Substitutions in a Minibinder for a MarR Family Regulator

The starting design was a helical minibinder of 83 residues with no well-defined position on its target, a DNA-binding MarR family transcriptional regulator from Actinomycetota. All structures here were modeled, and every effect on binding is a prediction drawn from them, not a measurement.

Target sequence: MTEGHDRVDRIVAEWERERPDLDVSPQQLVGRLHRLGAALTERLLPVYAEFGLGEGDFDVLCALRRAGAPYERQPAELARTTMITTGAATKRVDRLEAAGLVTRARRDGDDGRAVRVRLTPAGKRLVDRAFTAHIANEQRLVASLDATDRAALERILRTWLADVAGEEA

Starting binder: SRAEIAKKLREAIKSEDVSKAIDELAKELLKEIGSTDEAIEIVRELLKEVLEEEKDDETMALIAAINTLIFVLEEAREAERRR

Computed backbone of the complex, before any changes:
């Protein structure tokens, strides 16, 4: 049978033999989504690396860029909009500041709570070019899906992600 | 030379204003080389060379700086063509 021969099909078949008491069919979706996620990541990371950016670096720069001029956010906003901890956001900002891609500015006070992070001109130049390359790569990655499949997949993933991730619920 | 450009970029990364330092390096290169297209080619050759190195934090910062320098030179070329 030519259909049903991928690695997930083989894993499911093994489990069906060893645990015939369980319905293991959810692995057909969850297992493939995990493998697809890893495969996409492997295709995305080299593009960032060509610009000297790790994935976390790219996410922070993009978050600042999409904020609109003057391209700044508070660290808590960065953590929230990139879905990482405030500590992880701080580490990434430290690295990006050392590379000259962002700056920190303190406003309205002597305590550290008023810190804002802003793209430098170098940071904006870099993220604009990197994002252009990133989008071109993503277009290639989804090129095999026709419009009907893209629309259906987008709808399903939106609903499923909202349910599973519980964001803002 | 590419080695000298790399050295100046490493110095620029450590400067107080990295963006300004890269802008000034671009002006220096254009003065020395006299051709924006040739300057871009030289810096692109440097990028190609550095991309083959192991990528520790310093190398990643250098790659970012090289890309920024290329973009500054490309902006200068576009400005020349509009004049």
């Amino acid at each position: 049978m030519t259909e049903g021969h991928d690695r997930v099909d083989r894993i499911v078949a093994e489990w069906e033999r060893e645990r015939p008491d369980l319905d293991v069919s959810p692995q057909q979706l969850v297992g493939r989504l995990h493998r697809l996620g890893a495969a996409l990541t492997e295709r995305l990371l080299p593009v960032y690396a060509e610009f000297g950016l790790g994935e976390g670096d790219f996410d922070v720069l993009c978050a600042l860029r999409r904020a609109g001029a003057p391209y700044e956010r508070q660290p808590a906003e960065l953590a929230r909009t990139t879905m990482i901890t405030t500590g992880a956001a701080t580490k990434r900002v430290d690295r990006l500041e050392a590379a000259g891609l962002v700056t920190r500015a303190r406003r309205d006070g002597d305590d550290g709570r008023a810190v804002r992070v802003r793209l430098t001109p170098a940071g904006k130049r870099l993220v604009d070019r990197a994002f252009t390359a990133h989008i071109a790569n993503e277009q290639r990655l989804v090129a095999s899906l026709d419009a009907t499949d893209r629309a259906a997949l987008e709808r399903i993933l939106r609903t499923w992600l909202a349910d599973v991730a519980g964001e803002e619920a | 030379s590419r080695a000298e450009i790399a050295k100046k970029l490493r110095e620029a990364i450590k400067s107080e204003d990295v963006s300004k330092a890269i802008d000034e390096l671009a002006k220096e290169l254009l003065k020395e080389i006299g051709s924006t297209d040739e300057a871009i080619e030289i810096v692109r050759e440097l990028l190609k060379e550095v991309l083959e190195e192991e990528k520790d934090d310093e190398t990643m910062a250098l790659i970012a700086a090289i890309n920024t320098l290329i973009f500054v030179l490309e902006e200068a070329r576009e400005a020349e063509r509009r004049r």

Each candidate was made from the best design so far, called the incumbent. The first carried L51K, in helix 3 of the binder, where the leucine had no identifiable target partner. The predicted effect on binding was negative. The lysine variant also lacked a reliable position, so no contact explained the loss.

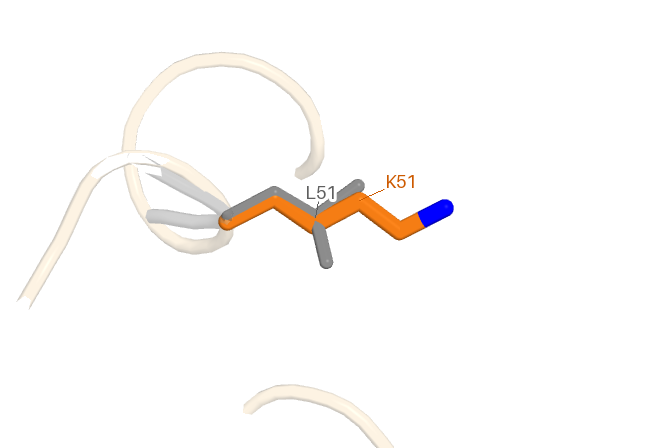
L51K, with the old binder laid onto the new pose, the old side chain gray and the new one orange; target residues, blue in close-ups, are too distant to appear. The close-ups each come from a single predicted structure, whose polar contacts are dashed; some don't hold up in repeat predictions, and the text doesn't count them.

A64L and N67Y were examined together, enlarging two helix 4 residues that had no established contacts. Modeled binding was diminished. The added nonpolar surface did not settle the binder on a site, and the effects of the two substitutions could not be separated.

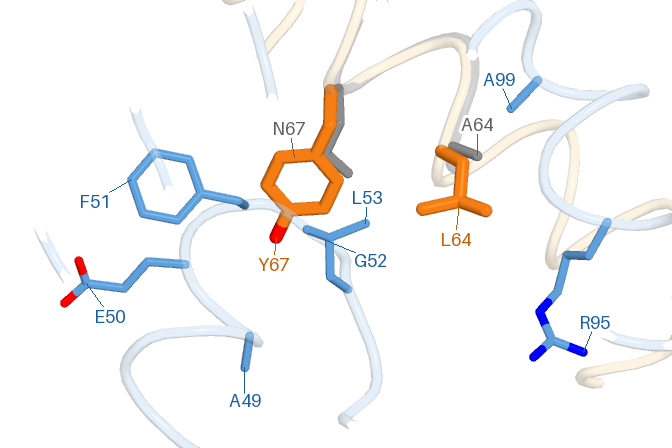
A64L and N67Y, with the old binder laid onto the new pose, near target residues A49 to L53, R95 and A99.

The next candidate combined D23T in helix 2 with L47D in helix 3, neither position having a known partner. It was expected to bind less avidly than the incumbent, and its placement remained uncertain. Exchanging a leucine for a charged residue may have disturbed the binder's own packing.

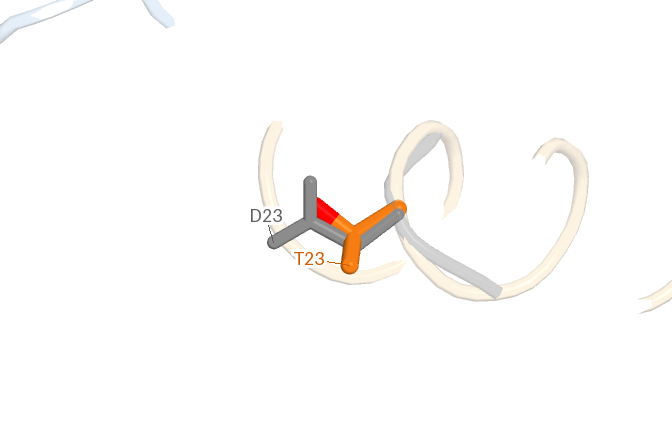
D23T, with the old binder laid onto the new pose and no target residue near enough to draw.

M60I put a branched side chain in place of a flexible helix 4 methionine whose contacts were undefined. Its computed effect on binding was negative. With neither version convincingly docked, the cause was unclear.

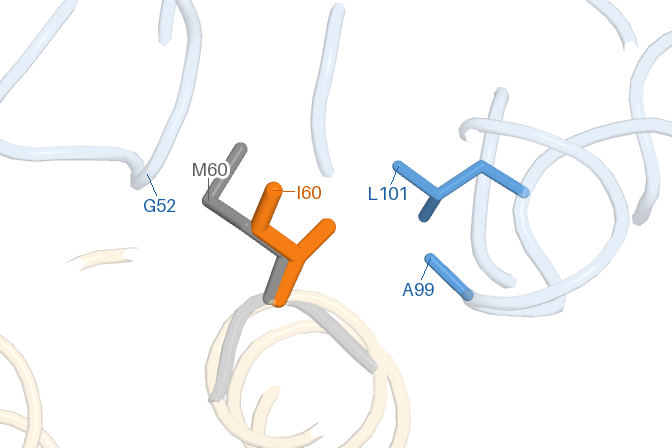
M60I, with the old binder laid onto the new pose, beside target residues G52, A99 and L101.

L47F and A64D were then examined, bringing an aromatic ring to helix 3 and a carboxylate to helix 4 at positions without assigned contacts. Predicted binding was diminished, and no dependable pose emerged to account for it. The starting design remained the incumbent.

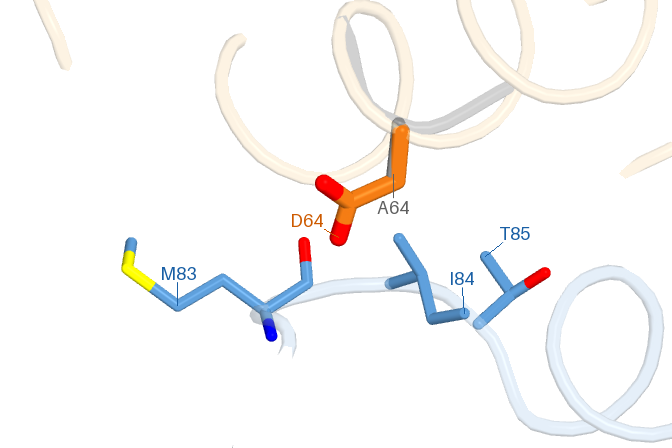
A64D, with the old binder laid onto the new pose, near target residues M83, I84 and T85.

F71L exchanged a helix 4 phenylalanine, also without a defined partner, for a smaller aliphatic residue. This binder was expected to bind more avidly than the incumbent, and it took the incumbent's place. It adopted a well-defined pose, with L71 lying against target residues R125 and R129. Arginine has a nonpolar stem beneath its charged tip, and leucine probably fitted against these stems where the larger, rigid ring could not.

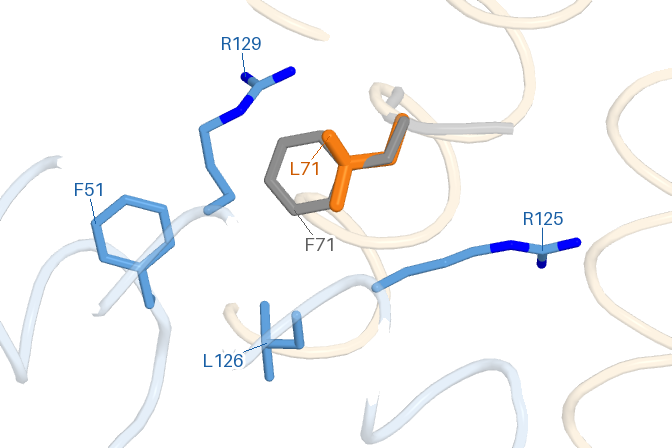
F71L among target residues F51, R125, L126 and R129.

L51K was tried again on this new background, in which binder residue L51 rested against target residue E50. The predicted effect was strongly negative, and the binder no longer had a clear position. A lysine beside a glutamate might suggest a salt bridge, but an exposed ion pair often gains little over hydration. The leucine probably offered more by covering the nonpolar part of E50 or supporting the binder's helices.

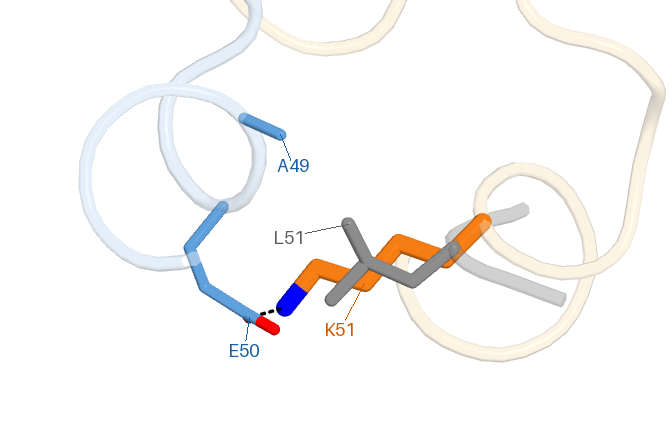
L51K beside target residues A49 and E50.

The pair L71F and E75R was examined next. In the incumbent, L71 touched the target's R125 and R129, while E75, a helical turn away, formed a salt bridge with R125. Modeled binding was greatly diminished, and the pose became uncertain. The candidate both undid the helpful substitution at position 71 and set a positive charge opposite an arginine, so either could have contributed.

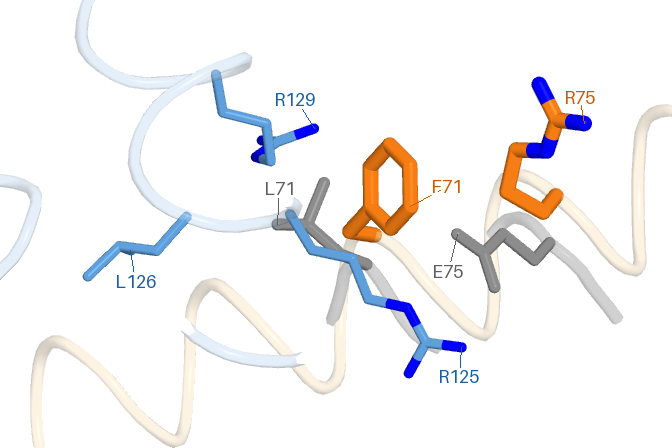
L71F and E75R with target residues R125, L126 and R129.

I63N placed a polar amide in helix 4, where the isoleucine had lain against the target's F51 and G52, at the junction of a helix and a loop. The candidate was expected to bind far less avidly than the incumbent. It could not be placed reliably. A phenylalanine and a glycine offer a surface suited to close nonpolar packing, and asparagine would probably have had to shed water there without adequate hydrogen bonds in return.

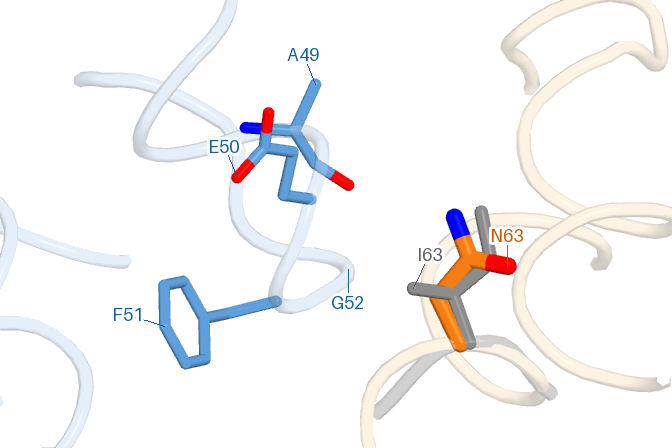
I63N, laid onto the earlier design's pose, with target residues A49, E50, F51 and G52.

L71E and E74P altered the leucine that met the target's R125 and R129 and the glutamate that formed a salt bridge with R129. Their computed effect was strongly negative, leaving no settled pose. Glutamate at position 71 might seem a good match for the arginines, but proline removed an existing ion pair and, lacking a backbone NH, probably distorted helix 4. The result therefore said little about L71E alone.

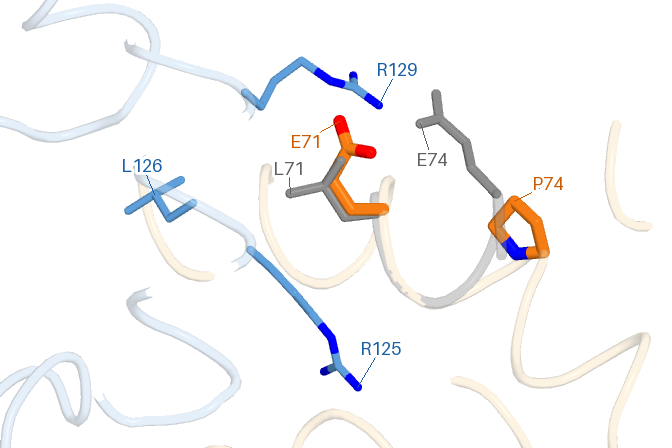
L71E and E74P, laid onto the earlier design's pose, with target residues R125, L126 and R129.

K55A was examined in a binder loop, where the lysine only grazed target residue A49. Predicted binding was diminished, and the placement became unreliable. So slight a contact did not explain the result. The lysine may have mattered within the binder, perhaps by offsetting the acidic residues that flanked it.

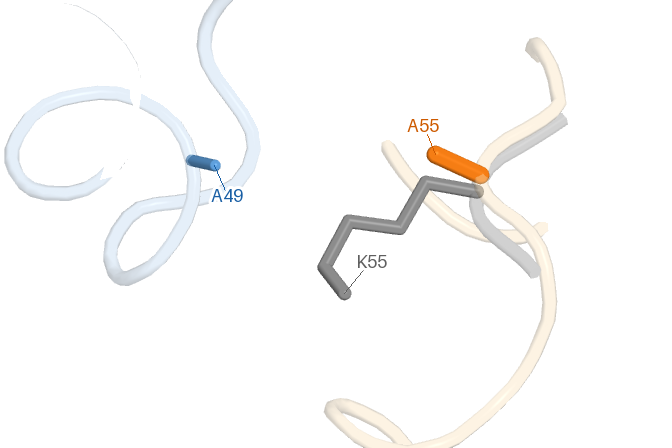
K55A near target residue A49.

The following candidate joined L51N with K55H, replacing the leucine that leaned on the target's E50 and the lysine that brushed its A49. It was expected to bind far less avidly than the incumbent, and no clear interface survived. Although neither substitution was isolated, the result agreed with both tests of L51K in suggesting that position 51 needed a nonpolar side chain.

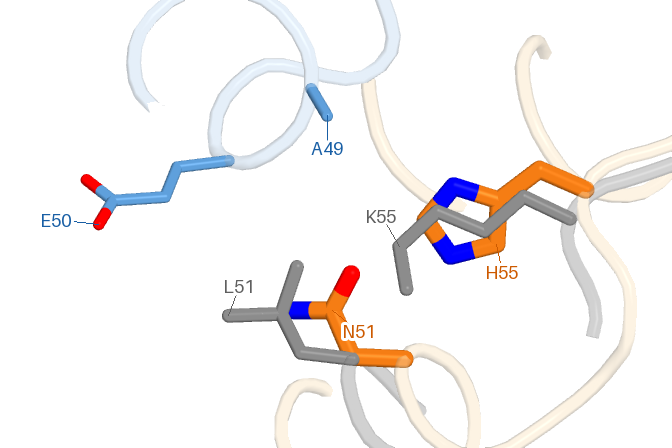
L51N and K55H with target residues A49 and E50.

V18M and L71S changed two different helices. Binder residue V18, in helix 2, had touched G100 in a target loop, and L71 had lain against the target's R125 and R129. The predicted effect was positive, and this candidate became the incumbent. M18 reached A99 as well as G100, while S71 kept contact with both arginines. Elsewhere, binder S19 gained a contact with target P121, and binder A64 took over from N67 in touching target L126.

The longer methionine may have filled space at the edge of the site, or the small serine may have let helix 4 settle differently, but neither could be credited alone. Position 71 evidently did not require a hydrophobic residue, which suggested that F71L had helped mainly by removing bulk.

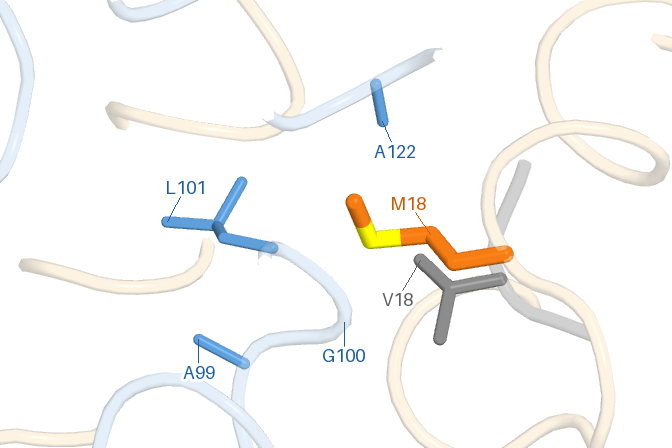
V18M with target residues A99, G100, L101 and A122.

N67D was examined on this background. The helix 4 asparagine had formed a hydrogen bond to the backbone of target E50 and rested against F51. Modeled binding was greatly diminished, with no trustworthy pose remaining. Aspartate has nearly the shape of asparagine, but its side chain cannot donate a hydrogen bond. The likely cause was that a charged acceptor now faced a backbone carbonyl, beside an aromatic residue that could do little to stabilize it.

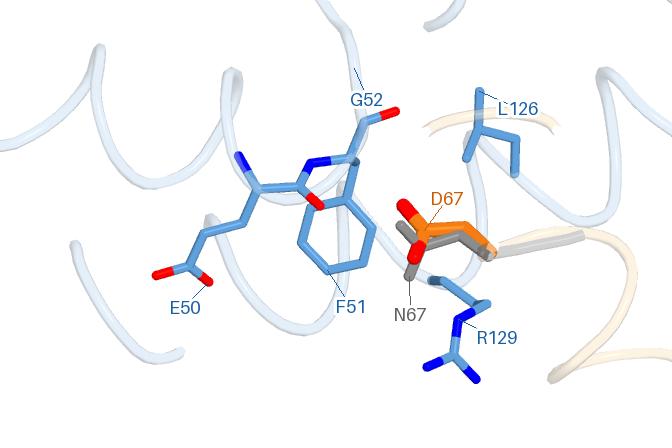
N67D, laid onto the earlier design's pose, with target residues E50, F51, G52, L126 and R129.

E75P replaced the helix 4 glutamate that paired with target R125. The resulting binder was expected to bind far less avidly than the incumbent, and its position on the target was no longer defined. Proline both removed the charge and interrupted the hydrogen bonding of the helix, so the loss could not be assigned to the salt bridge alone.

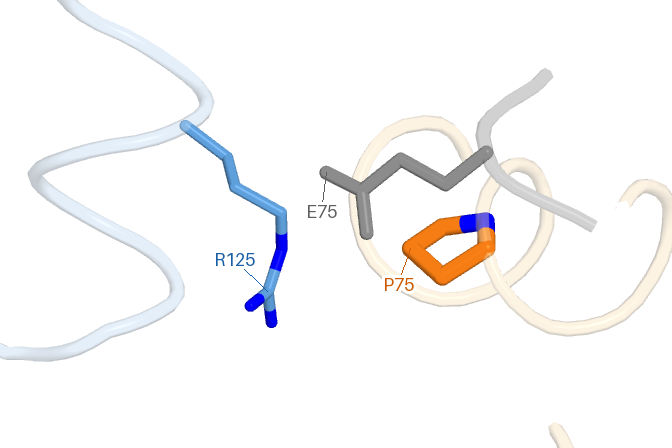
E75P beside target residue R125.

T68V exchanged a hydroxyl for a methyl group in helix 4, where the threonine had touched the target's A122 and R125. The computed effect on binding was strongly positive, and the candidate became the incumbent. V68 retained the contact with A122 but not that with R125, so the gain did not come from new partners. Because the two side chains are almost the same shape, polarity was the likelier explanation. Valine could lie against the alanine without the cost of withdrawing a hydroxyl from water, and it may also have steadied the binder's own packing.

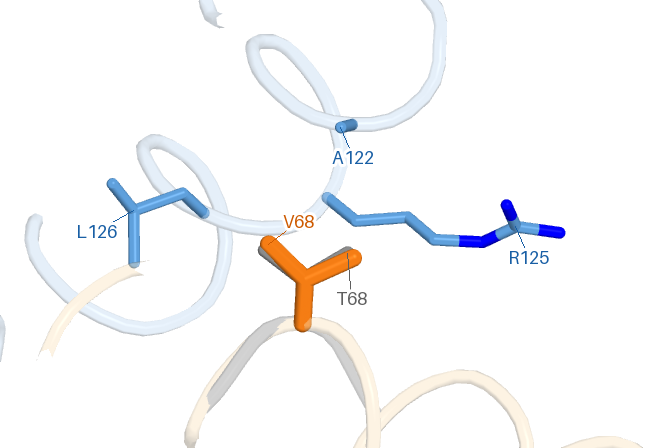
T68V with target residues A122, R125 and L126.

A64L was then examined by itself, enlarging the helix 4 alanine that sat against target L126. Predicted binding was greatly diminished. The binder shifted, and L64 met target G52 instead. Binder M18 lost its contact with G100, and S19 lost both its packing against P121 and its hydrogen bond to the A122 backbone. In exchange, binder S19 made a hydrogen bond between its backbone and that of target A98, M60 touched target A49, and N67 formed a backbone hydrogen bond to target R129. Leucine was probably too large for the space beside L126 and forced a poorer fit, for which the new contacts did not compensate.

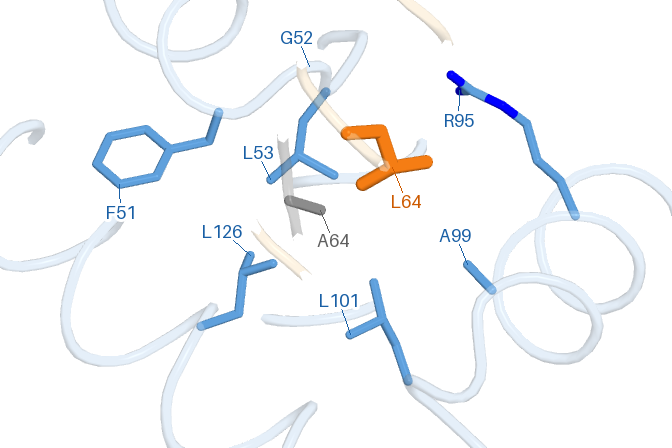
A64L among target residues F51, G52, L53, R95, A99, L101 and L126.

The best design was thus the candidate that introduced T68V. It differed from the start by V18M, T68V and F71S, the last reached by way of leucine. It was predicted to bind far better than the starting design, through a well-defined interface.

Final binder: SRAEIAKKLREAIKSEDMSKAIDELAKELLKEIGSTDEAIEIVRELLKEVLEEEKDDETMALIAAINVLISVLEEAREAERRR

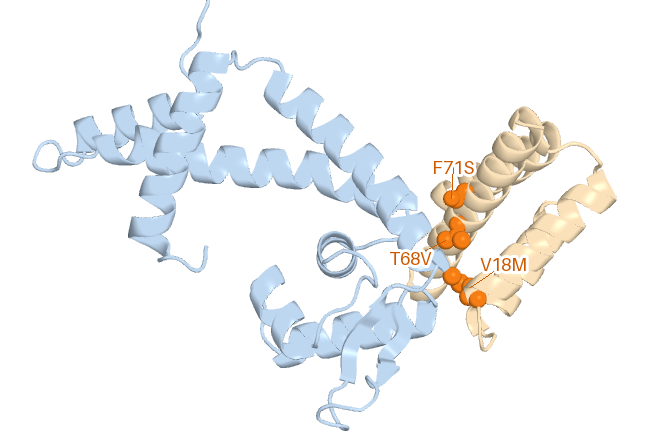
The whole final complex, with the target pale blue, the binder pale orange and the side chains that differ from the start shown as orange spheres.

Taken together, the predictions favored a binder that laid a closely fitting, largely nonpolar face of helix 4 across the target. Binder M60 and I63 covered the target stretch from F51 to L53, a small A64 fitted against L126, and valine suited A122 better than threonine did at position 68. Within that face, position 67 called for a neutral hydrogen bond donor to the E50 backbone. At the margins, the favored design kept a nonpolar L51 against target E50, M18 against A99 and G100, and S19 against P121 and the A122 backbone.

Around the target's R125 and R129, the predictions favored a modest side chain at binder position 71 with acidic residues nearby. Binder D23 and E75 paired with R125 and E74 with R129, while I70 and V72, neither of which was varied, supplied packing. The features to avoid, on this modeled evidence, were bulk at positions 64 and 71, polar side chains at 51, 63 and 68, a negative charge at 67, loss of the loop lysine at 55, and proline in place of the glutamates that anchored helix 4.